Designing a minibinder against a Flavobacteriaceae DUF4907 domain

The site on this DUF4907 domain-containing protein from Flavobacteriaceae posed a problem of mixed chemistry. Hydrophobic side chains on its strands lay beside loops rich in lysine and arginine, so a helical binder had to cover nonpolar surface while accommodating nearby charges.

Target sequence: MLIISSLVLLSAFWIFKKDELLSAKVIKVNNGYGYEVLYKENVIIKQEYIPAISYRKVFVSEADAWKVATLVKYKLKQREKPIIAIKDLDSLDVNINK

Starting binder: QEEFEQQSSEFFQKLFEKGLGGFFGYIFIELSDIIEEKGLTDEKDIYDYITEYLKEEFKDLDEEEIKIASENILSIIMN

All structures and binding outcomes were computational estimates, and none was measured. Each round mutated the best design so far, called the template.

1. The predicted affinity of the I29V variant came out behind the template's. Ile29, on binder helix 2, had packed against target Arg79, whereas the valine variant could not be placed reliably. The shorter side chain may have provided too little nonpolar contact.

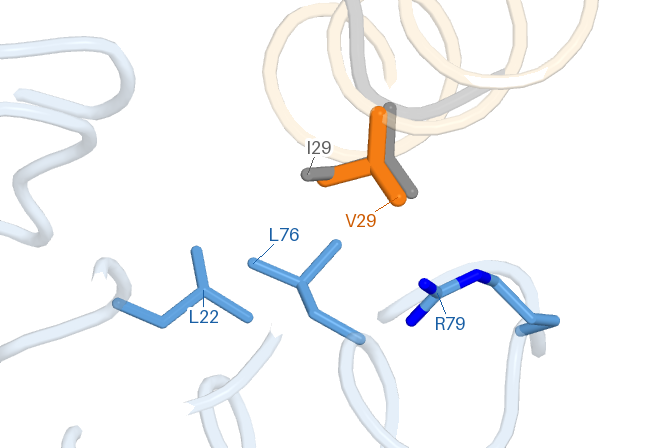
I29V near target Leu22, Leu76 and Arg79, with the old side chain gray, the new one orange and target residues blue. Only one of the repeated predictions is pictured each time, with dashes for its possible hydrogen bonds; the text follows the consensus of the predictions, so the two can differ.

2. Q13Y, G21F, G22L and D33W were introduced together, and predicted affinity fell sharply. Binder Asp33 had formed salt bridges with target Lys18 and Arg79, while the other positions only grazed the target. No dependable complex emerged. Lost charge pairing and added bulk were both plausible causes.

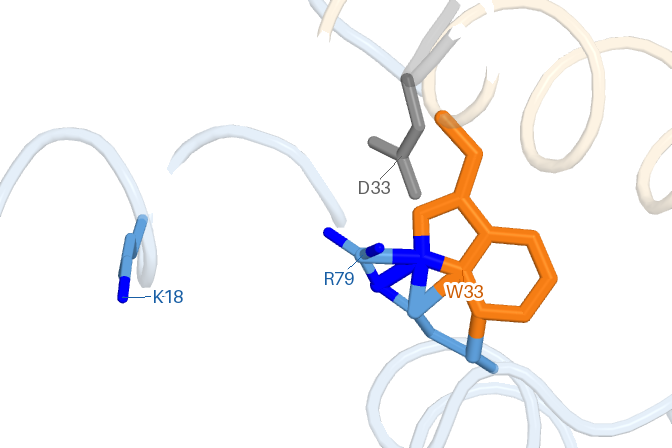
D33W beside target Lys18 and Arg79.

3. The computed effect of F16Q, S32W, E36W and N79L on binding was a large reduction. Target Lys18 had hydrogen-bonded with binder Ser32 and paired with Glu36, roles poorly suited to tryptophan. Binder Phe16 and Asn79 had made only marginal contact. The variant's position was uncertain, and no single mutation could be blamed.

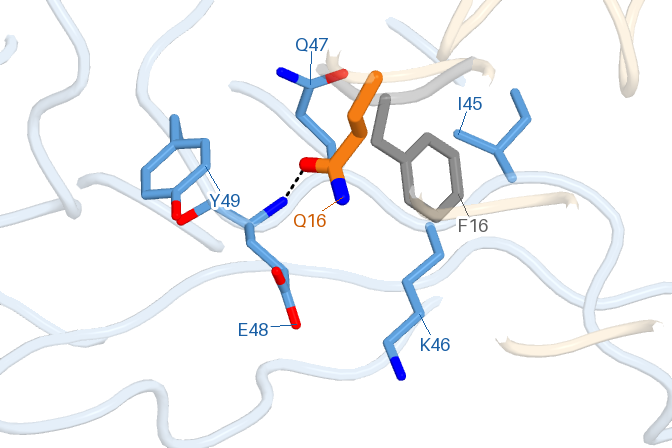
F16Q beside target residues Ile45 to Tyr49.

4. With F28W and E36L, modelled affinity came out far behind. Binder Phe28 had rested on target Tyr39 and Ile44. A larger ring may have fitted badly there, and leucine could not retain Glu36's salt bridge to target Lys18, but no credible arrangement was available to inspect.

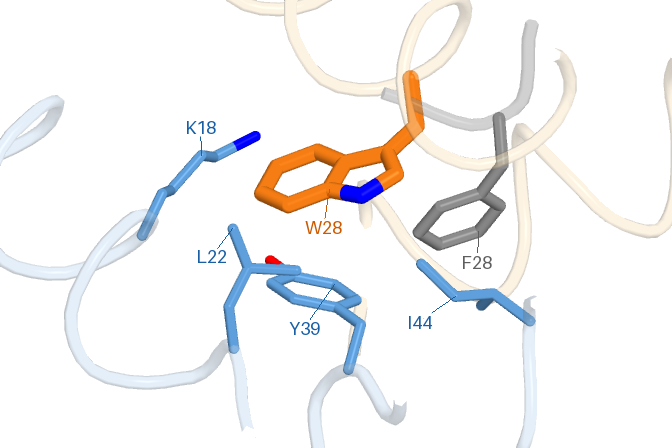
F28W near target Lys18, Leu22, Tyr39 and Ile44.

5. The binder was modified through F23M and I76Y, and its expected affinity dropped steeply. Phe23 had lain against target Lys81, and Ile76, on binder helix 4, against target Asn42. Both mutations reshaped packing side chains, and the binding mode was left unresolved.

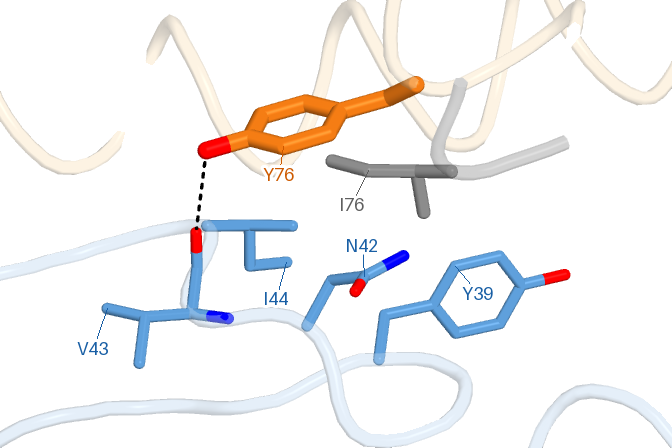
I76Y near target Tyr39, Asn42, Val43 and Ile44.

6. E17N with I76V greatly reduced predicted binding. Asparagine removed the charge that paired Glu17, on binder helix 1, with target Arg56, while valine shortened the side chain facing target Asn42. Either loss might have explained the lack of a well-defined complex, and the starting design remained the template.

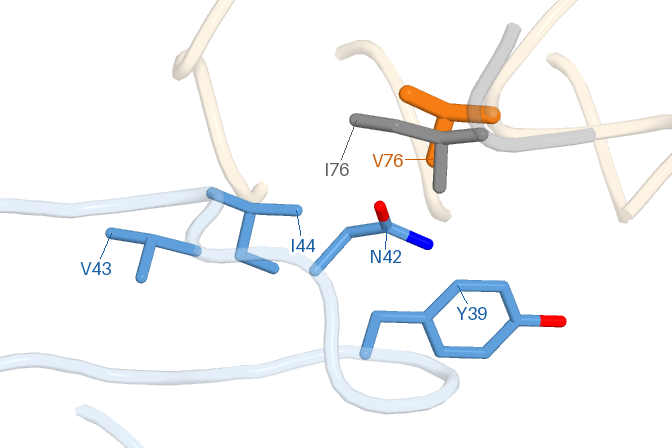
I76V near target Tyr39, Asn42, Val43 and Ile44.

7. The I27A variant came out ahead in predicted affinity and became the template. Neither side chain at this helix 2 position touched the target consistently. However, binder Phe12 gained packing against target Val43 and Lys46, and binder Tyr26 against target Leu76. The benefit was presumably indirect, perhaps through a resettling of the helices.

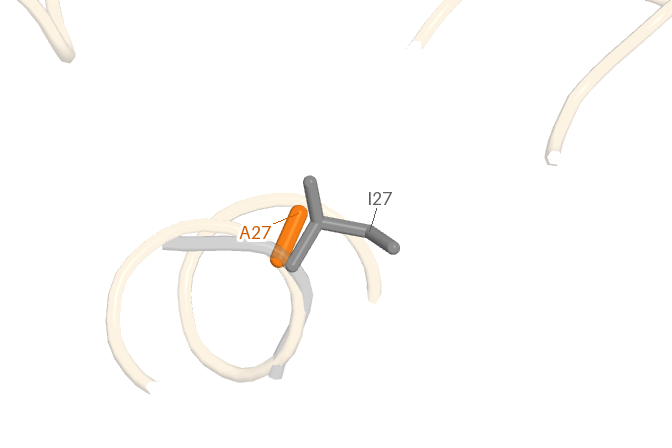
I27A, with no target residue close enough to be drawn.

8. After E17N and Y26G, computed affinity fell. Binder Tyr26 had covered target Leu76, Glu80, Lys81 and Pro82, whereas glycine merely brushed Leu76 and Pro82. Binder Phe12 also lost target Lys46. Position 17 only skimmed target Arg56 before and after, so removal of the ring seemed the likelier cause.

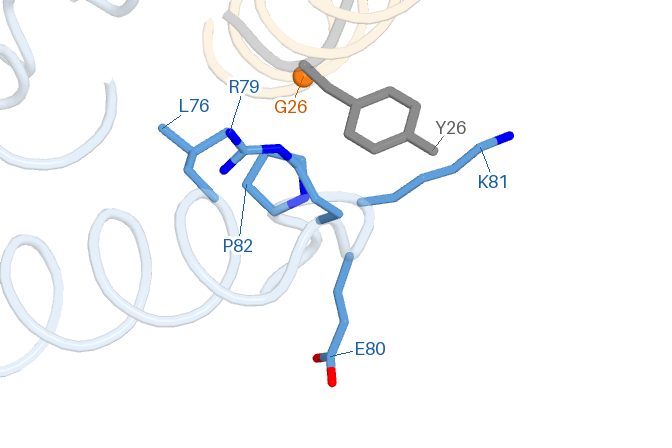
Y26G against target Leu76, Arg79, Glu80, Lys81 and Pro82.

9. The predicted effect of S9L and E36D was roughly neutral, and neither was kept. Binder Asp36 preserved the salt bridge to target Lys18, suggesting that a shorter acid sufficed, and Leu9 came only into light contact with target Lys46. Binder Tyr26 gained packing on target Arg79, while Phe12 lost it on Lys46.

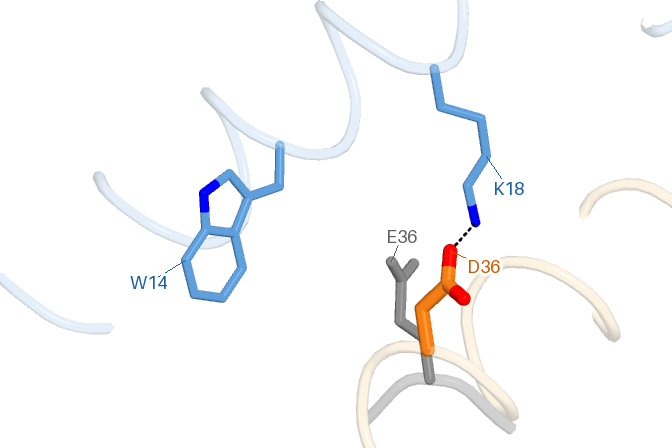
E36D near target Trp14 and Lys18.

10. The F28M and E36Q variant trailed the template in modelled affinity. Binder Met28 still packed on target Tyr39 and Ile44. Gln36 exchanged the salt bridge with target Lys18 for a hydrogen bond and leaned on target Trp14. New backbone hydrogen bonds from binder Ile76 and Ile77 to target Lys40 apparently did not offset losing the ring, the charge or both.

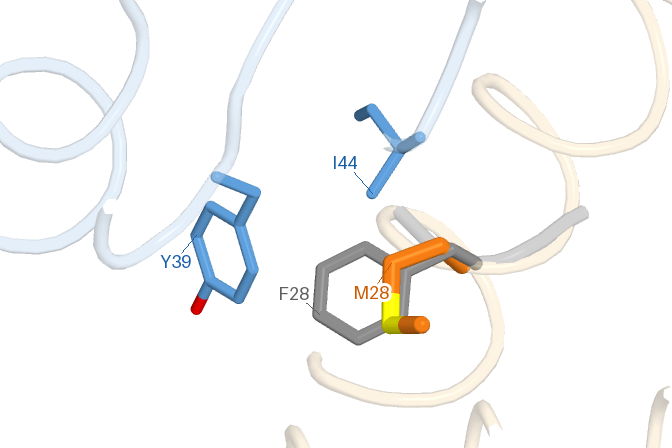
F28M against target Tyr39 and Ile44.

11. I29V and S32A lowered the expected affinity. Binder Val29 retained target Arg79 but no longer reached target Leu22, and Ala32 gave up the hydrogen bond to target Lys18. Binder Gly25 also lost its backbone hydrogen bond with target Ile44, and Tyr26 its packing on target Leu76. As in round 1, valine was probably too short.

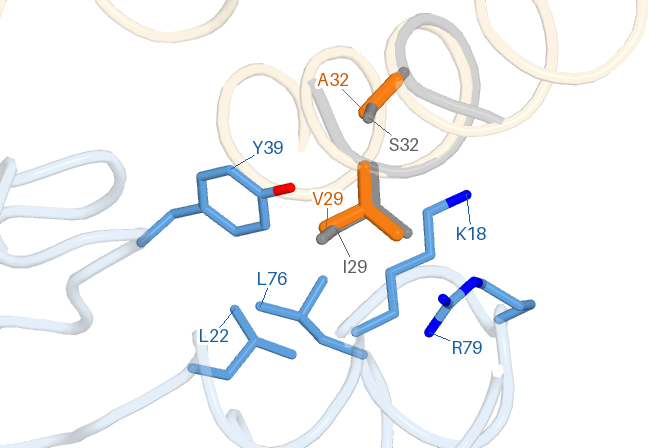
I29V and S32A near target Lys18, Leu22, Tyr39, Leu76 and Arg79.

12. F16A with G22Q improved predicted binding, and both were carried forward. Binder Ala16 surrendered phenylalanine's packing on target Gln47 and Tyr49. Where glycine had scarcely met the target, binder Gln22 packed on Ile45 and hydrogen-bonded to Tyr35 and the backbone of Pro82. Its polar tip offered a plausible explanation, although the mutations were not tested separately.

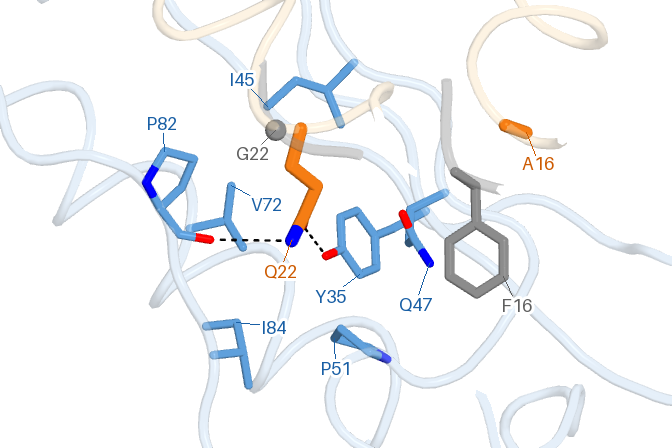
G22Q and F16A near target Tyr35, Ile45, Gln47 and Pro82.

13. With F24N and G25A, computed affinity came out behind. Binder Asn24 lost phenylalanine's faint contact with target Ile44. Ala25 packed on target Ile44 and Ile45 in place of glycine's backbone hydrogen bond, and the binder shifted, perhaps pushed by the added methyl group. It gained contacts with target Tyr39 and Lys40, but Phe12 lost target Val43 and Lys46, and Gln22 lost target Tyr35.

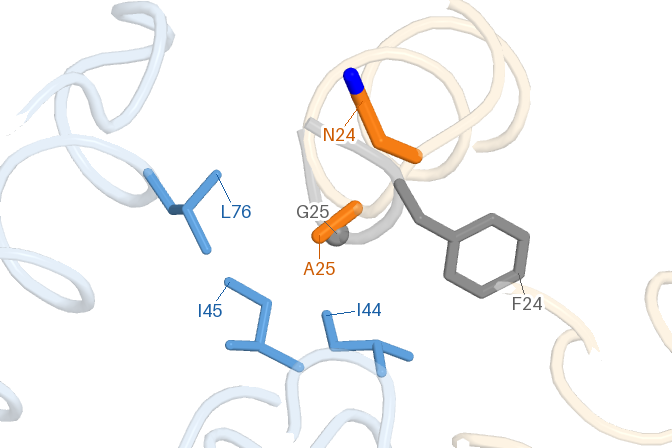
G25A and F24N near target Ile44, Ile45 and Leu76.

14. The binder was modified through G21A, S32K, D45E and Y49F, and its predicted affinity rose, giving a new template. Lys32 traded serine's hydrogen bond with target Lys18 for packing on target Tyr39, despite approaching the like-charged Arg79. Binder Ala21 lightly touched target Ile44 to Gln47, while the helix 3 mutations made no lasting contact. Binder Glu17 gained packing on target Arg56, although the backbone hydrogen bonds to target Ile44 and Pro82 disappeared. Credit could not be assigned to any one mutation.

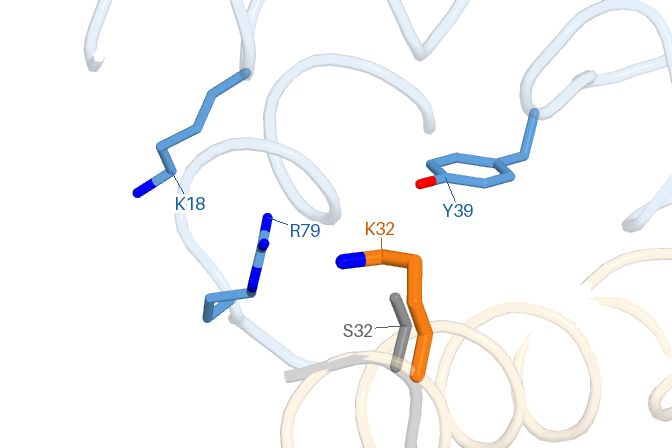
S32K near target Lys18, Tyr39 and Arg79.

15. The modelled effect of Q7K and S8L on binding was an improvement, and both entered the template. Neither helix 1 position engaged the target steadily before or after, but binder Glu17 regained its salt bridge with target Arg56. The contacts did not reveal how the mutations brought this about.

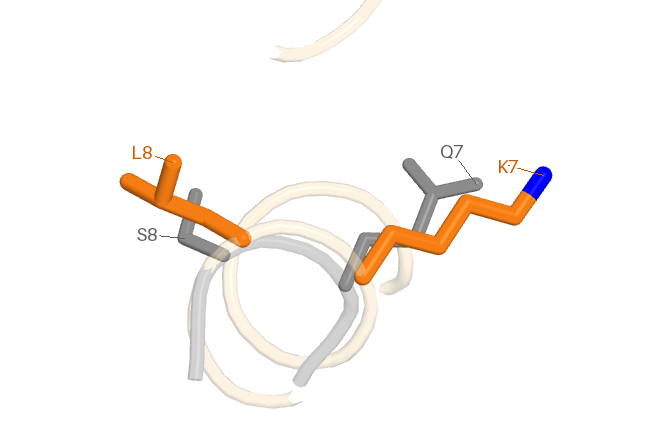
Q7K and S8L, with no target residue close enough to be drawn.

16. The variant carrying F12M, A16I, F28K and D33K came out far behind in predicted affinity and was discarded. It removed the binder's rings from target Val43, Ile44, Lys46 and Tyr39, enlarged a side chain beside target Gln47, and reversed the charge facing target Arg79. No trustworthy complex was obtained, and any of these changes could have contributed.

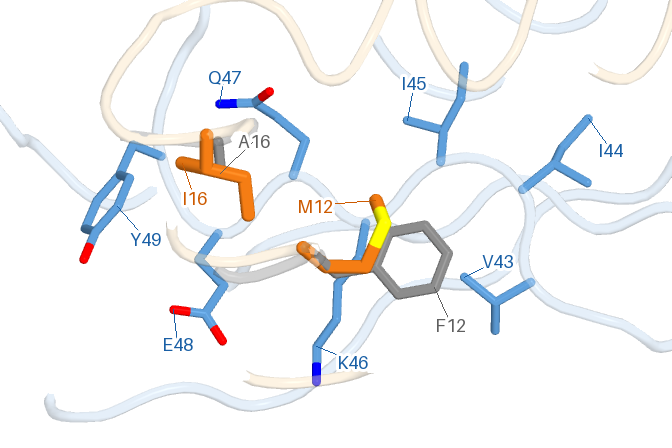
F12M and A16I, laid onto the earlier design's pose, near target residues Val43 to Tyr49.

The best design came from round 15 and carried Q7K, S8L, F16A, G21A, G22Q, I27A, S32K, D45E and Y49F. Its interface was modelled with confidence, and it was predicted to bind far better than the starting design.

Final binder: QEEFEQKLSEFFQKLAEKGLAQFFGYAFIELKDIIEEKGLTDEKEIYDFITEYLKEEFKDLDEEEIKIASENILSIIMN

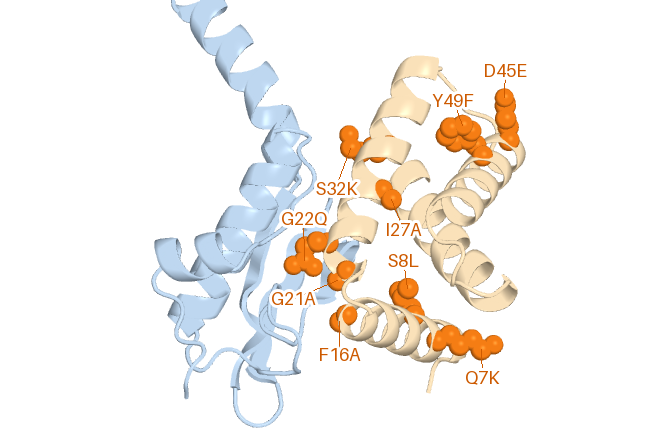
The final complex, with the target pale blue, the binder pale orange and side chains that differ from the start as orange spheres.

The predictions favored aromatic side chains at binder positions 12 and 28, covering the target's strand surface around Tyr39, Val43 and Ile44, and at position 26, covering Leu76 and the Glu80 to Pro82 loop. Isoleucine suited position 29, against target Leu22, Ile44 and Arg79, while binder Phe23 and Ile76 extended the packing to target Ile83 and Asn42. The favored polar partners were glutamine at position 22 for target Tyr35, and acids at 17 and 33 for target Arg56 and Arg79. Small residues were preferred at 16, 21, 25 and 27, and lysine was accommodated at 32. Only the preferences at 27 and 29 rested on single mutations. With that caveat, the predictions argued against shortening Ile29, replacing the central rings, removing the acids that faced arginine, or crowding helix 2 with bulky side chains.